# Fitting a minibinder to a bacterial luciferase-like protein

How can a small helical protein grip a surface where nonpolar side chains lie beside charged ones? Covering nonpolar groups releases water favorably, but covering a charge costs energy unless it finds a partner. That is the problem posed by this site on a bacterial luciferase-like domain-containing protein.

The target: MADKPGLTAILSELDTLIRPEEERRVLDFARQVEDAGWYGIHIIDHIVMGPNSARNGLPENPRAFRWVGNQHPDQHMPSQIVMLSAIAAVTSRIRLMATATLAPLRPPLLNAKQWATLDLISGGRVTLTPIGGWQEEEYEAMGVPFDERGDRLDEQLEIMHLAWRETPISYYGRHYRFENVFVNPKPVQPGGPEIIIGGDRLTARVIARIVKFGKGYTLTSVPEPEDLARLAQAMAQAGRSMADLRTSGLIFPVFSDARRPADLARSIEVSMPALVATGVDVVTVKPSQFIDDPQQMPRFLKECERLVAAFY

The starting binder, 69 residues long and the first running best: FEFLHTPEERARLLEEYKQFLLRVARSRGEDAGADSSKFERRFKKMLDKARKDPEGAELIVQYYEFLRS

Here is the predicted structure of the unmutated complex.
Amino acid sequence: MADKPGLTAILSELDTLIRPEEERRVLDFARQVEDAGWYGIHIIDHIVMGPNSARNGLPENPRAFRWVGNQHPDQHMPSQIVMLSAIAAVTSRIRLMATATLAPLRPPLLNAKQWATLDLISGGRVTLTPIGGWQEEEYEAMGVPFDERGDRLDEQLEIMHLAWRETPISYYGRHYRFENVFVNPKPVQPGGPEIIIGGDRLTARVIARIVKFGKGYTLTSVPEPEDLARLAQAMAQAGRSMADLRTSGLIFPVFSDARRPADLARSIEVSMPALVATGVDVVTVKPSQFIDDPQQMPRFLKECERLVAAFY
Amino acid sequence: FEFLHTPEERARLLEEYKQFLLRVARSRGEDAGADSSKFERRFKKMLDKARKDPEGAELIVQYYEFLRS
Repeated sequence: MADKPGLTAILSELDTLIRPEEERRVLDFARQVEDAGWYGIHIIDHIVMGPNSARNGLPENPRAFRWVGNQHPDQHMPSQIVMLSAIAAVTSRIRLMATATLAPLRPPLLNAKQWATLDLISGGRVTLTPIGGWQEEEYEAMGVPFDERGDRLDEQLEIMHLAWRETPISYYGRHYRFENVFVNPKPVQPGGPEIIIGGDRLTARVIARIVKFGKGYTLTSVPEPEDLARLAQAMAQAGRSMADLRTSGLIFPVFSDARRPADLARSIEVSMPALVATGVDVVTVKPSQFIDDPQQMPRFLKECERLVAAFY
Repeated sequence: FEFLHTPEERARLLEEYKQFLLRVARSRGEDAGADSSKFERRFKKMLDKARKDPEGAELIVQYYEFLRS
């Protein structure tokens, strides 16, 4: 009976914590997260931002989560796999989490090779949350049709799964086709890096991905009881148990002032009832929402752990 | 911060939220009523604290409304 969740830290979009030229500090933060005994870190993914990425206005508090239409076009956004690779080199235990990765924006064989390579050099610490994403202008810039992102994500998952297990491989999909290619290295984790299926809700499509590819799932909201029942039924039909799935959820920041960090105790108090009810294995926190001074990181990580533990 | 609900509205919404979360906990495909009982005890402790802290209770209710919007 696992009562207490692991903790993970988002180490992307740290504009209020470090300046862009201080990006190397992310490596120090990752080591501090590891030293605190936390489960892992997250790096987010965007290749480009579109000119209308702020069309809905920027959040009043710059530390707030940035949703569709609330991101500055000039947002500092280092390469996800490059940053995770640098973090891998300076850590030895924490999970390296690509949360989320925009799989359809890259060739699937390149995705398969790059994640397998990172899994190899990290000693099996890679976790991926492949998604289609939301930014149509990014898809346009990358030459990938936005309306095909769901179908392409399904084929991406199939191709990565195939490439991590076999060589040579062939694939004859609607969007991707190739024949007799050799893809190496293979990942260290049996069957490949851990796949966490992302989404807003447990739709039929999300459920199908969980059943077929998922070691777990993560949602931006609390799932409806009826949708959880459908997931449980689909899992059982495939001979899988709901207990096989790792789940995660976010601490949402409570701000009292546009100029100051969020109140950590209040944010955890507000967020934890839903996370406890859904039985998440992982609780995710974004440190830059709660501290402005990098020197506060070690104490912040300890305080998070203490406050979350109080709910178990 | 701003109170958007009366004390009576907050109490009703907190109970509604509790019942929603209990259904979620049961629907995870678990066969153990003990897990629902453990959640209920933890949530009761949170409710008791919220009654002593009207601002905290208001924030929880606003978050519940956000989750359901």

All structures and outcomes are computed rather than measured, with each effect judged by comparing predicted interfaces.

## Design 1

What comes of changing the binder's tyrosine 63 to serine?

Predicted binding is far weaker than for the starting design. Tyr63, on helix 3, rests against the target's Phe252, Val270 and Ser271, whereas the serine variant cannot be placed reliably. Serine is probably too small to replace the ring.

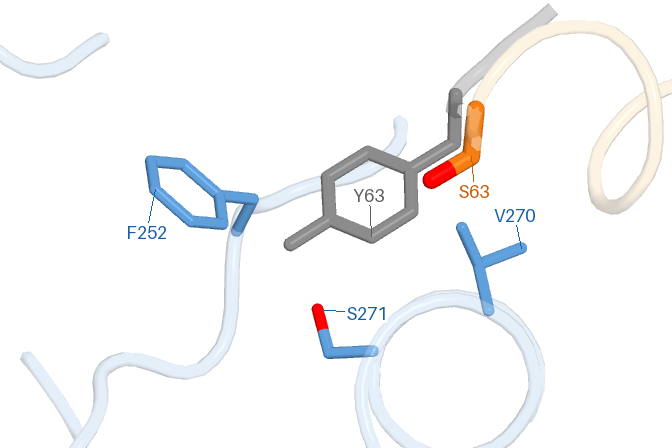
Tyrosine 63 (old side chain, gray) to serine (new, orange), with target Phe252, Val270 and Ser271 in blue. Each close-up shows one of several predicted models, with close polar atoms joined by dashes; the text counts only contacts that most of the models share.

## Design 2

How does arginine 68 to asparagine fare?

It scores below the running best. Arg68, on helix 3, forms a salt bridge with target Glu224, while the shorter, neutral asparagine finds no lasting partner. Losing that charge pair may explain the drop, though salt bridges also shift elsewhere.

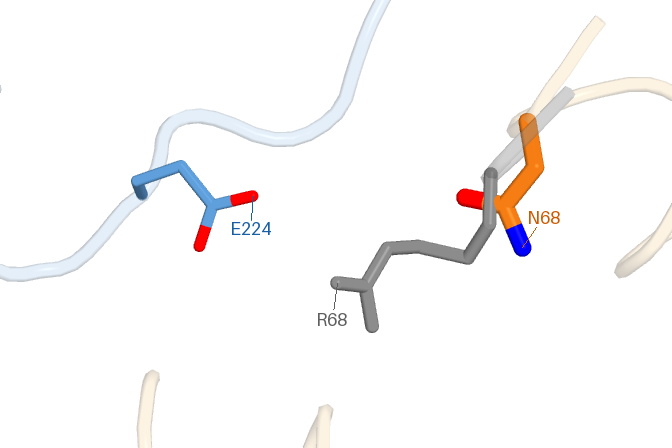
Arginine 68 to asparagine, beside target Glu224.

## Design 3

What about phenylalanine 20 to leucine, on helix 1?

The design is predicted to bind more weakly. Phe20 lies against target Val222 and Pro225, but leucine only grazes Val222 and Glu224. Nonpolar character alone seems insufficient without the ring's reach.

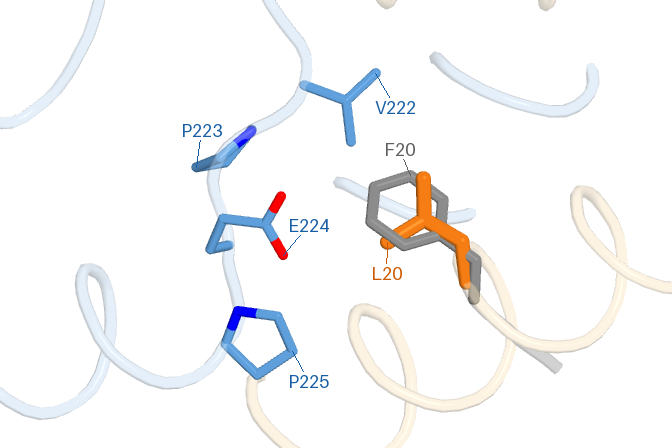
Phenylalanine 20 to leucine, with target Val222, Glu224 and Pro225.

## Design 4

What if methionine 46 to leucine accompanies leucine 59 to tryptophan?

Predicted binding is weaker. On helix 2, position 46 trades target Phe311 for Glu269 and Pro273. On helix 3, Trp59 meets target Val254 as leucine does, while neighboring Ile60 loses target Val270. The bulky ring may crowd this patch, but either substitution could be responsible.

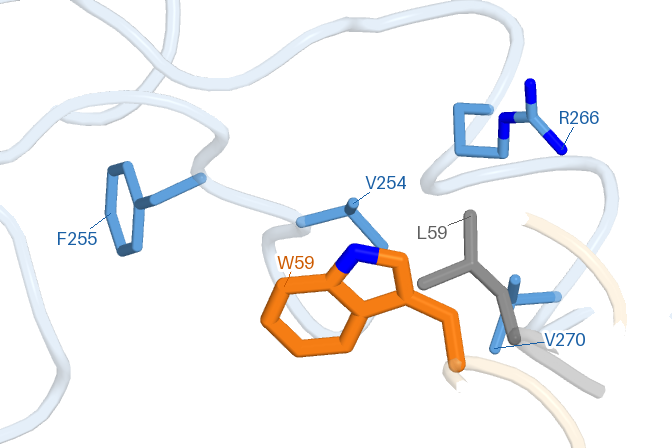
Leucine 59 to tryptophan, near target Val254 and Val270.

## Design 5

What does aspartate 53 to phenylalanine do?

The design scores far below the running best. Asp53, in the loop before helix 3, pairs with target Arg266 despite the like charge of nearby Glu269. Phenylalanine cannot form that salt bridge, and no dependable binding arrangement emerges, suggesting that the pairing helps position the loop.

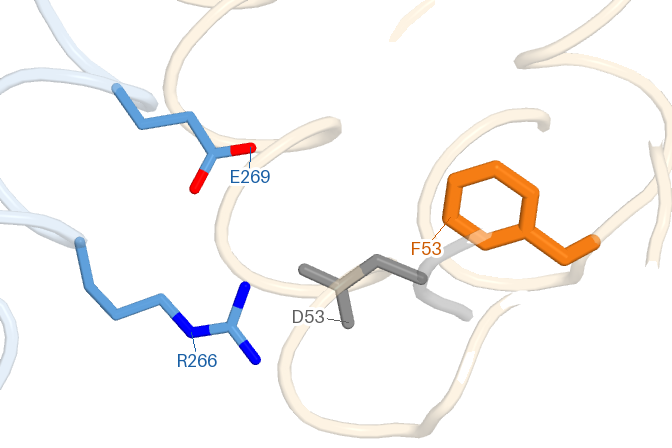
Aspartate 53 to phenylalanine, overlaid on the earlier pose, with target Arg266 and Glu269.

## Design 6

How do phenylalanine 43 to leucine and glycine 56 to leucine work together?

This design is predicted to bind far more tightly and becomes the running best, carrying both substitutions forward. On helix 2, Phe43 meets only target Pro273, whereas Leu43 also reaches Val276 and Ala277. On helix 3, Gly56 hardly contacts target Arg266, while Leu56 leans on Glu269. Both leucines plausibly fill space better, although their contributions cannot be separated.

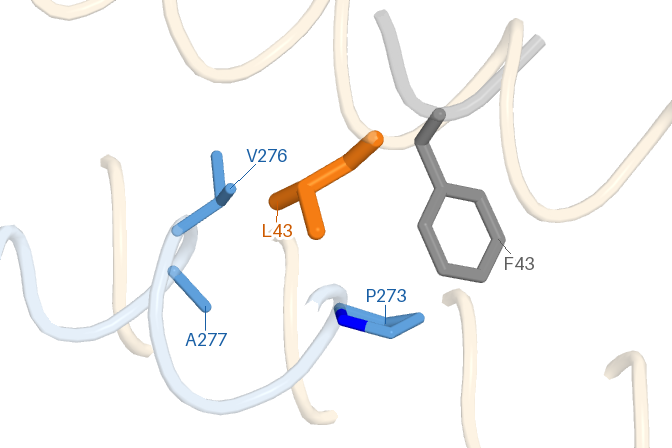
Phenylalanine 43 to leucine, with target Pro273, Val276 and Ala277.

## Design 7

What follows from leucine 21 to phenylalanine plus leucine 47 to phenylalanine?

The pair scores below the new running best. Phe21, on helix 1, keeps leucine's contacts with target Pro273, Ala274 and Ala277 and adds Val222. Position 47, on helix 2, stays against Pro273. These contacts do not explain the decline.

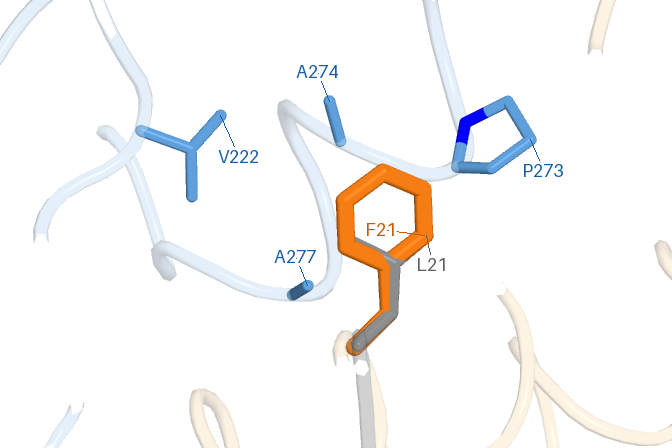
Leucine 21 to phenylalanine, among target Val222, Pro273, Ala274 and Ala277.

## Design 8

Where does arginine 42 to asparagine lead?

Predicted binding is weaker. Arg42 stretches from helix 2 across target Val276 and Tyr312, but asparagine merely brushes Phe311. The binder's Leu43 also loses target Val276 and Ala277, so the long arginine may help seat this helix.

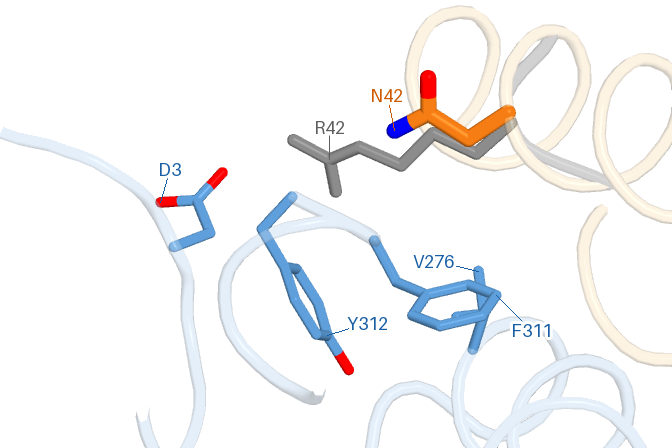
Arginine 42 to asparagine, with target Asp3, Val276, Phe311 and Tyr312.

## Design 9

What happens with leucine 21 to valine and arginine 28 to lysine, both on helix 1?

The design is predicted to bind far more weakly. Val21 scarcely reaches leucine's target partners, Pro273, Ala274 and Ala277. Lys28 keeps the positive charge but loses arginine's packing and backbone hydrogen bond at target Thr278. Either loss could matter, even though both substitutions look conservative.

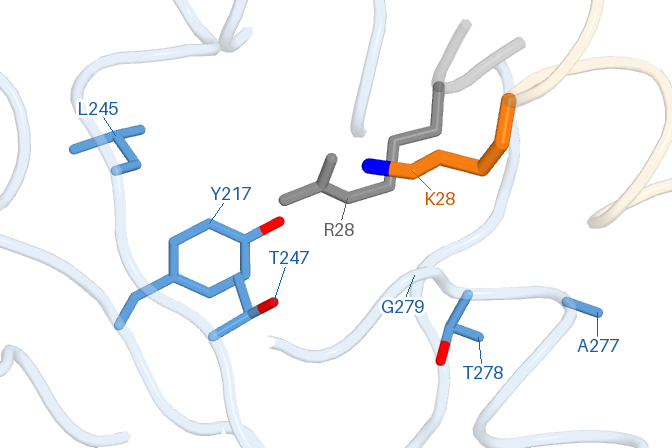
Arginine 28 to lysine, near target Ala277, Thr278 and Gly279.

## Design 10

How about leucine 21 to methionine with aspartate 53 to serine?

This combination scores far below the running best. Met21 retains target Ala274 but gives up Pro273 and Ala277, and Ser53 loses the salt bridge to target Arg266. Poorer packing, the missing charge pair, or both may be the cause.

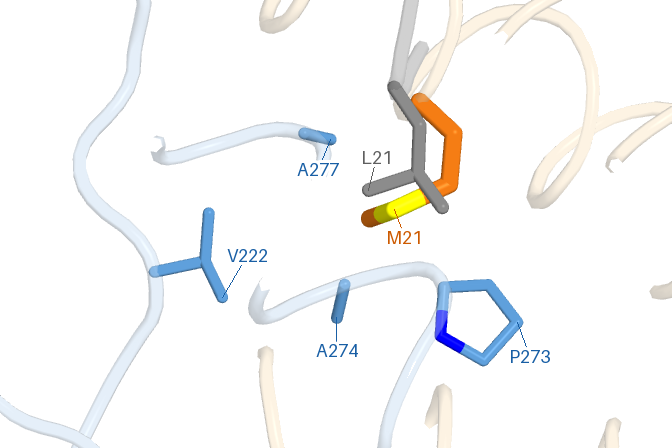
Leucine 21 to methionine, with target Pro273, Ala274 and Ala277.

## Design 11

What results from leucine 21 to aspartate and leucine 56 to valine?

Predicted binding is much weaker. Leu21 covers target Pro273, Ala274 and Ala277, and Leu56 meets Glu269, but the variant has no trustworthy placement. A charge facing that nonpolar patch is probably costly, and the shorter valine may contribute.

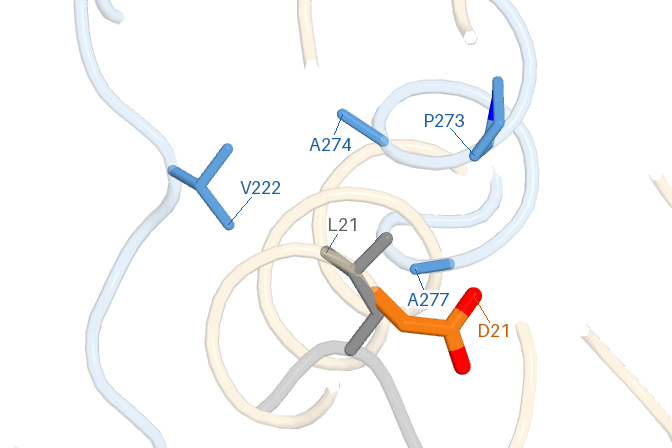
Leucine 21 to aspartate, overlaid on the earlier pose, with target Pro273, Ala274 and Ala277.

## Design 12

What is the effect of alanine 32 to leucine with methionine 46 to isoleucine?

Predicted binding is about the same, and neither is kept. Ala32, on helix 1, skims target Met242, while leucine settles against Met242 and Ala243. Ile46 holds target Pro273 and Phe311 but drops Met272 and Val276. A gain may offset a loss, or both may matter little.

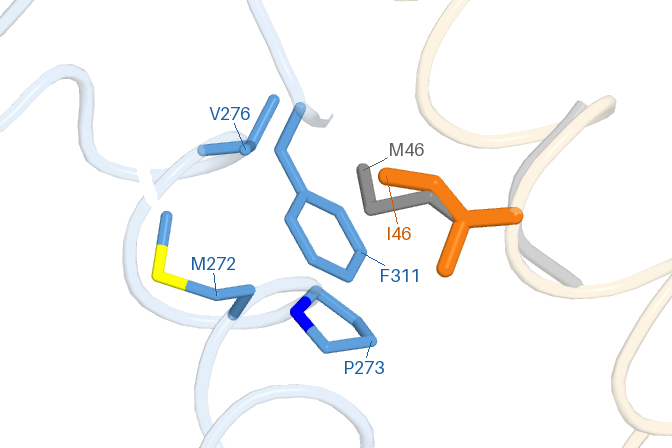
Methionine 46 to isoleucine, with target Met272, Pro273, Val276 and Phe311.

## Design 13

How does leucine 43 to phenylalanine fare alongside phenylalanine 66 to isoleucine?

The design scores below the running best. The restored Phe43 keeps target Pro273 but loses Val276 and Ala277, while position 66, on helix 3, still touches target Phe252. This fits a preference for leucine at 43 without isolating it.

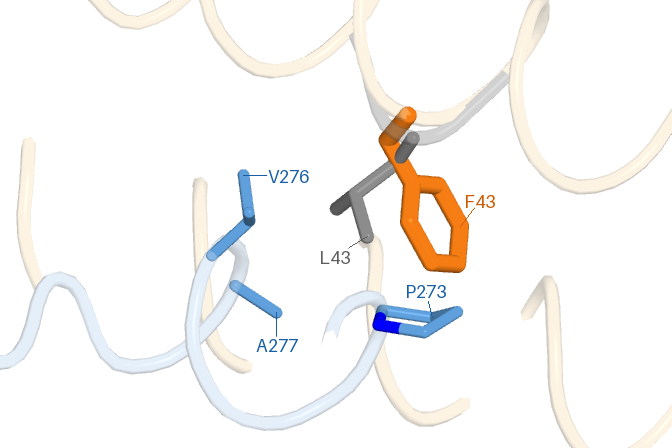
Leucine 43 to phenylalanine, beside target Pro273, Val276 and Ala277.

## Design 14

What do arginine 23 to tryptophan and leucine 56 to asparagine bring?

The variant is predicted to bind much more weakly. On helix 1, Trp23 stays against target Pro225 but forfeits arginine's salt bridge with Glu226. Polar Asn56 makes only glancing contact with target Glu269, where leucine sits closely. Either change could account for the drop.

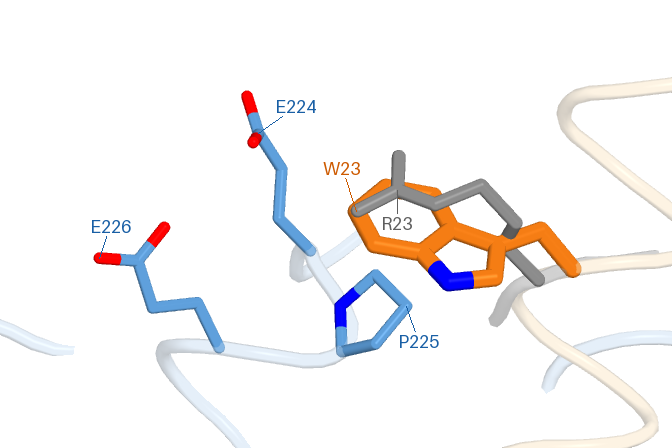
Arginine 23 to tryptophan, with target Glu224, Pro225 and Glu226.

## Design 15

What comes of aspartate 31 to valine?

Predicted binding is stronger, and this design becomes the running best. From helix 1, both side chains contact target Ala232 and Met242. Valine probably suits these nonpolar partners because it avoids the cost of stripping water from a carboxylate.

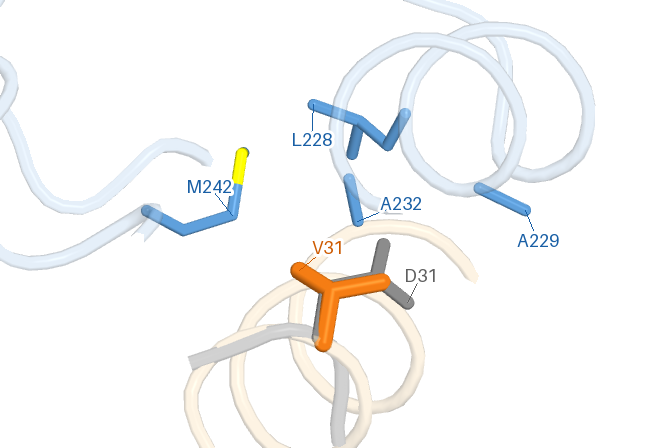
Aspartate 31 to valine, near target Leu228, Ala229, Ala232 and Met242.

## Design 16

What does serine 27 to methionine do on helix 1?

It scores about level with the running best and is not kept. Ser27 touches target Pro225 and hydrogen bonds to its backbone. Methionine gives up that bond while extending to target Leu228 and Ala229, perhaps an even trade.

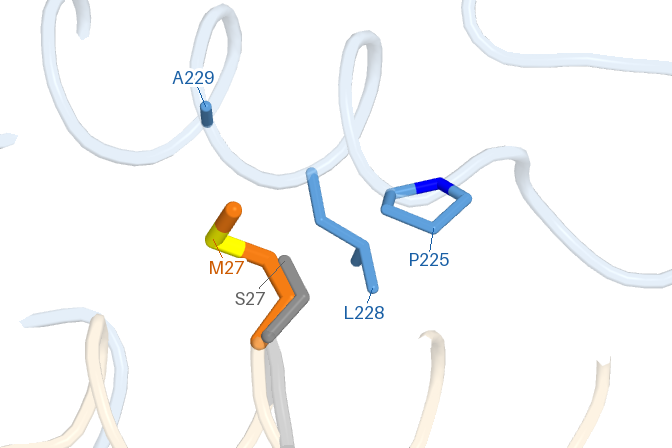
Serine 27 to methionine, with target Pro225, Leu228 and Ala229.

## What does this target want from a binder?

The best overall is design 15, which carries Val31, Leu43 and Leu56 and is predicted to bind far more tightly than the start.

Its sequence: FEFLHTPEERARLLEEYKQFLLRVARSRGEVAGADSSKFERRLKKMLDKARKDPELAELIVQYYEFLRS

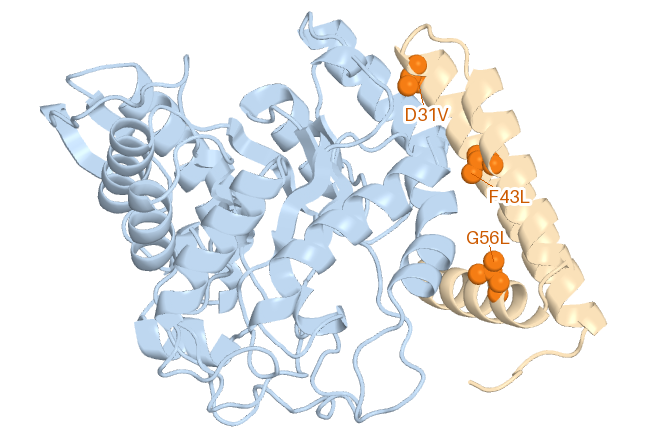
The final complex, with the target pale blue, the binder pale orange and the substituted side chains as orange spheres.

The predictions favor well-fitted nonpolar side chains along the target helix spanning Glu269 to Ala277, notably binder leucines at 21, 43 and 56, though that evidence comes from paired substitutions. Single substitutions support aromatic rings at binder positions 20 and 63, facing target Val222 and Phe252 respectively, and valine at 31 against target Ala232 and Met242.

Around this core, they favor the binder's Asp53 opposite target Arg266 and a long arginine at 42. Arginine at 28, bonded to the backbone of target Thr278, and at 23 has less direct support. Arginine also scores above asparagine at 68, although its salt bridge is absent from the final interface.

The predictions argue against shrinking the rings at 20 and 63, removing paired charges, or setting a carboxylate against nonpolar surface. Extra bulk is no sure gain, even when it adds contacts.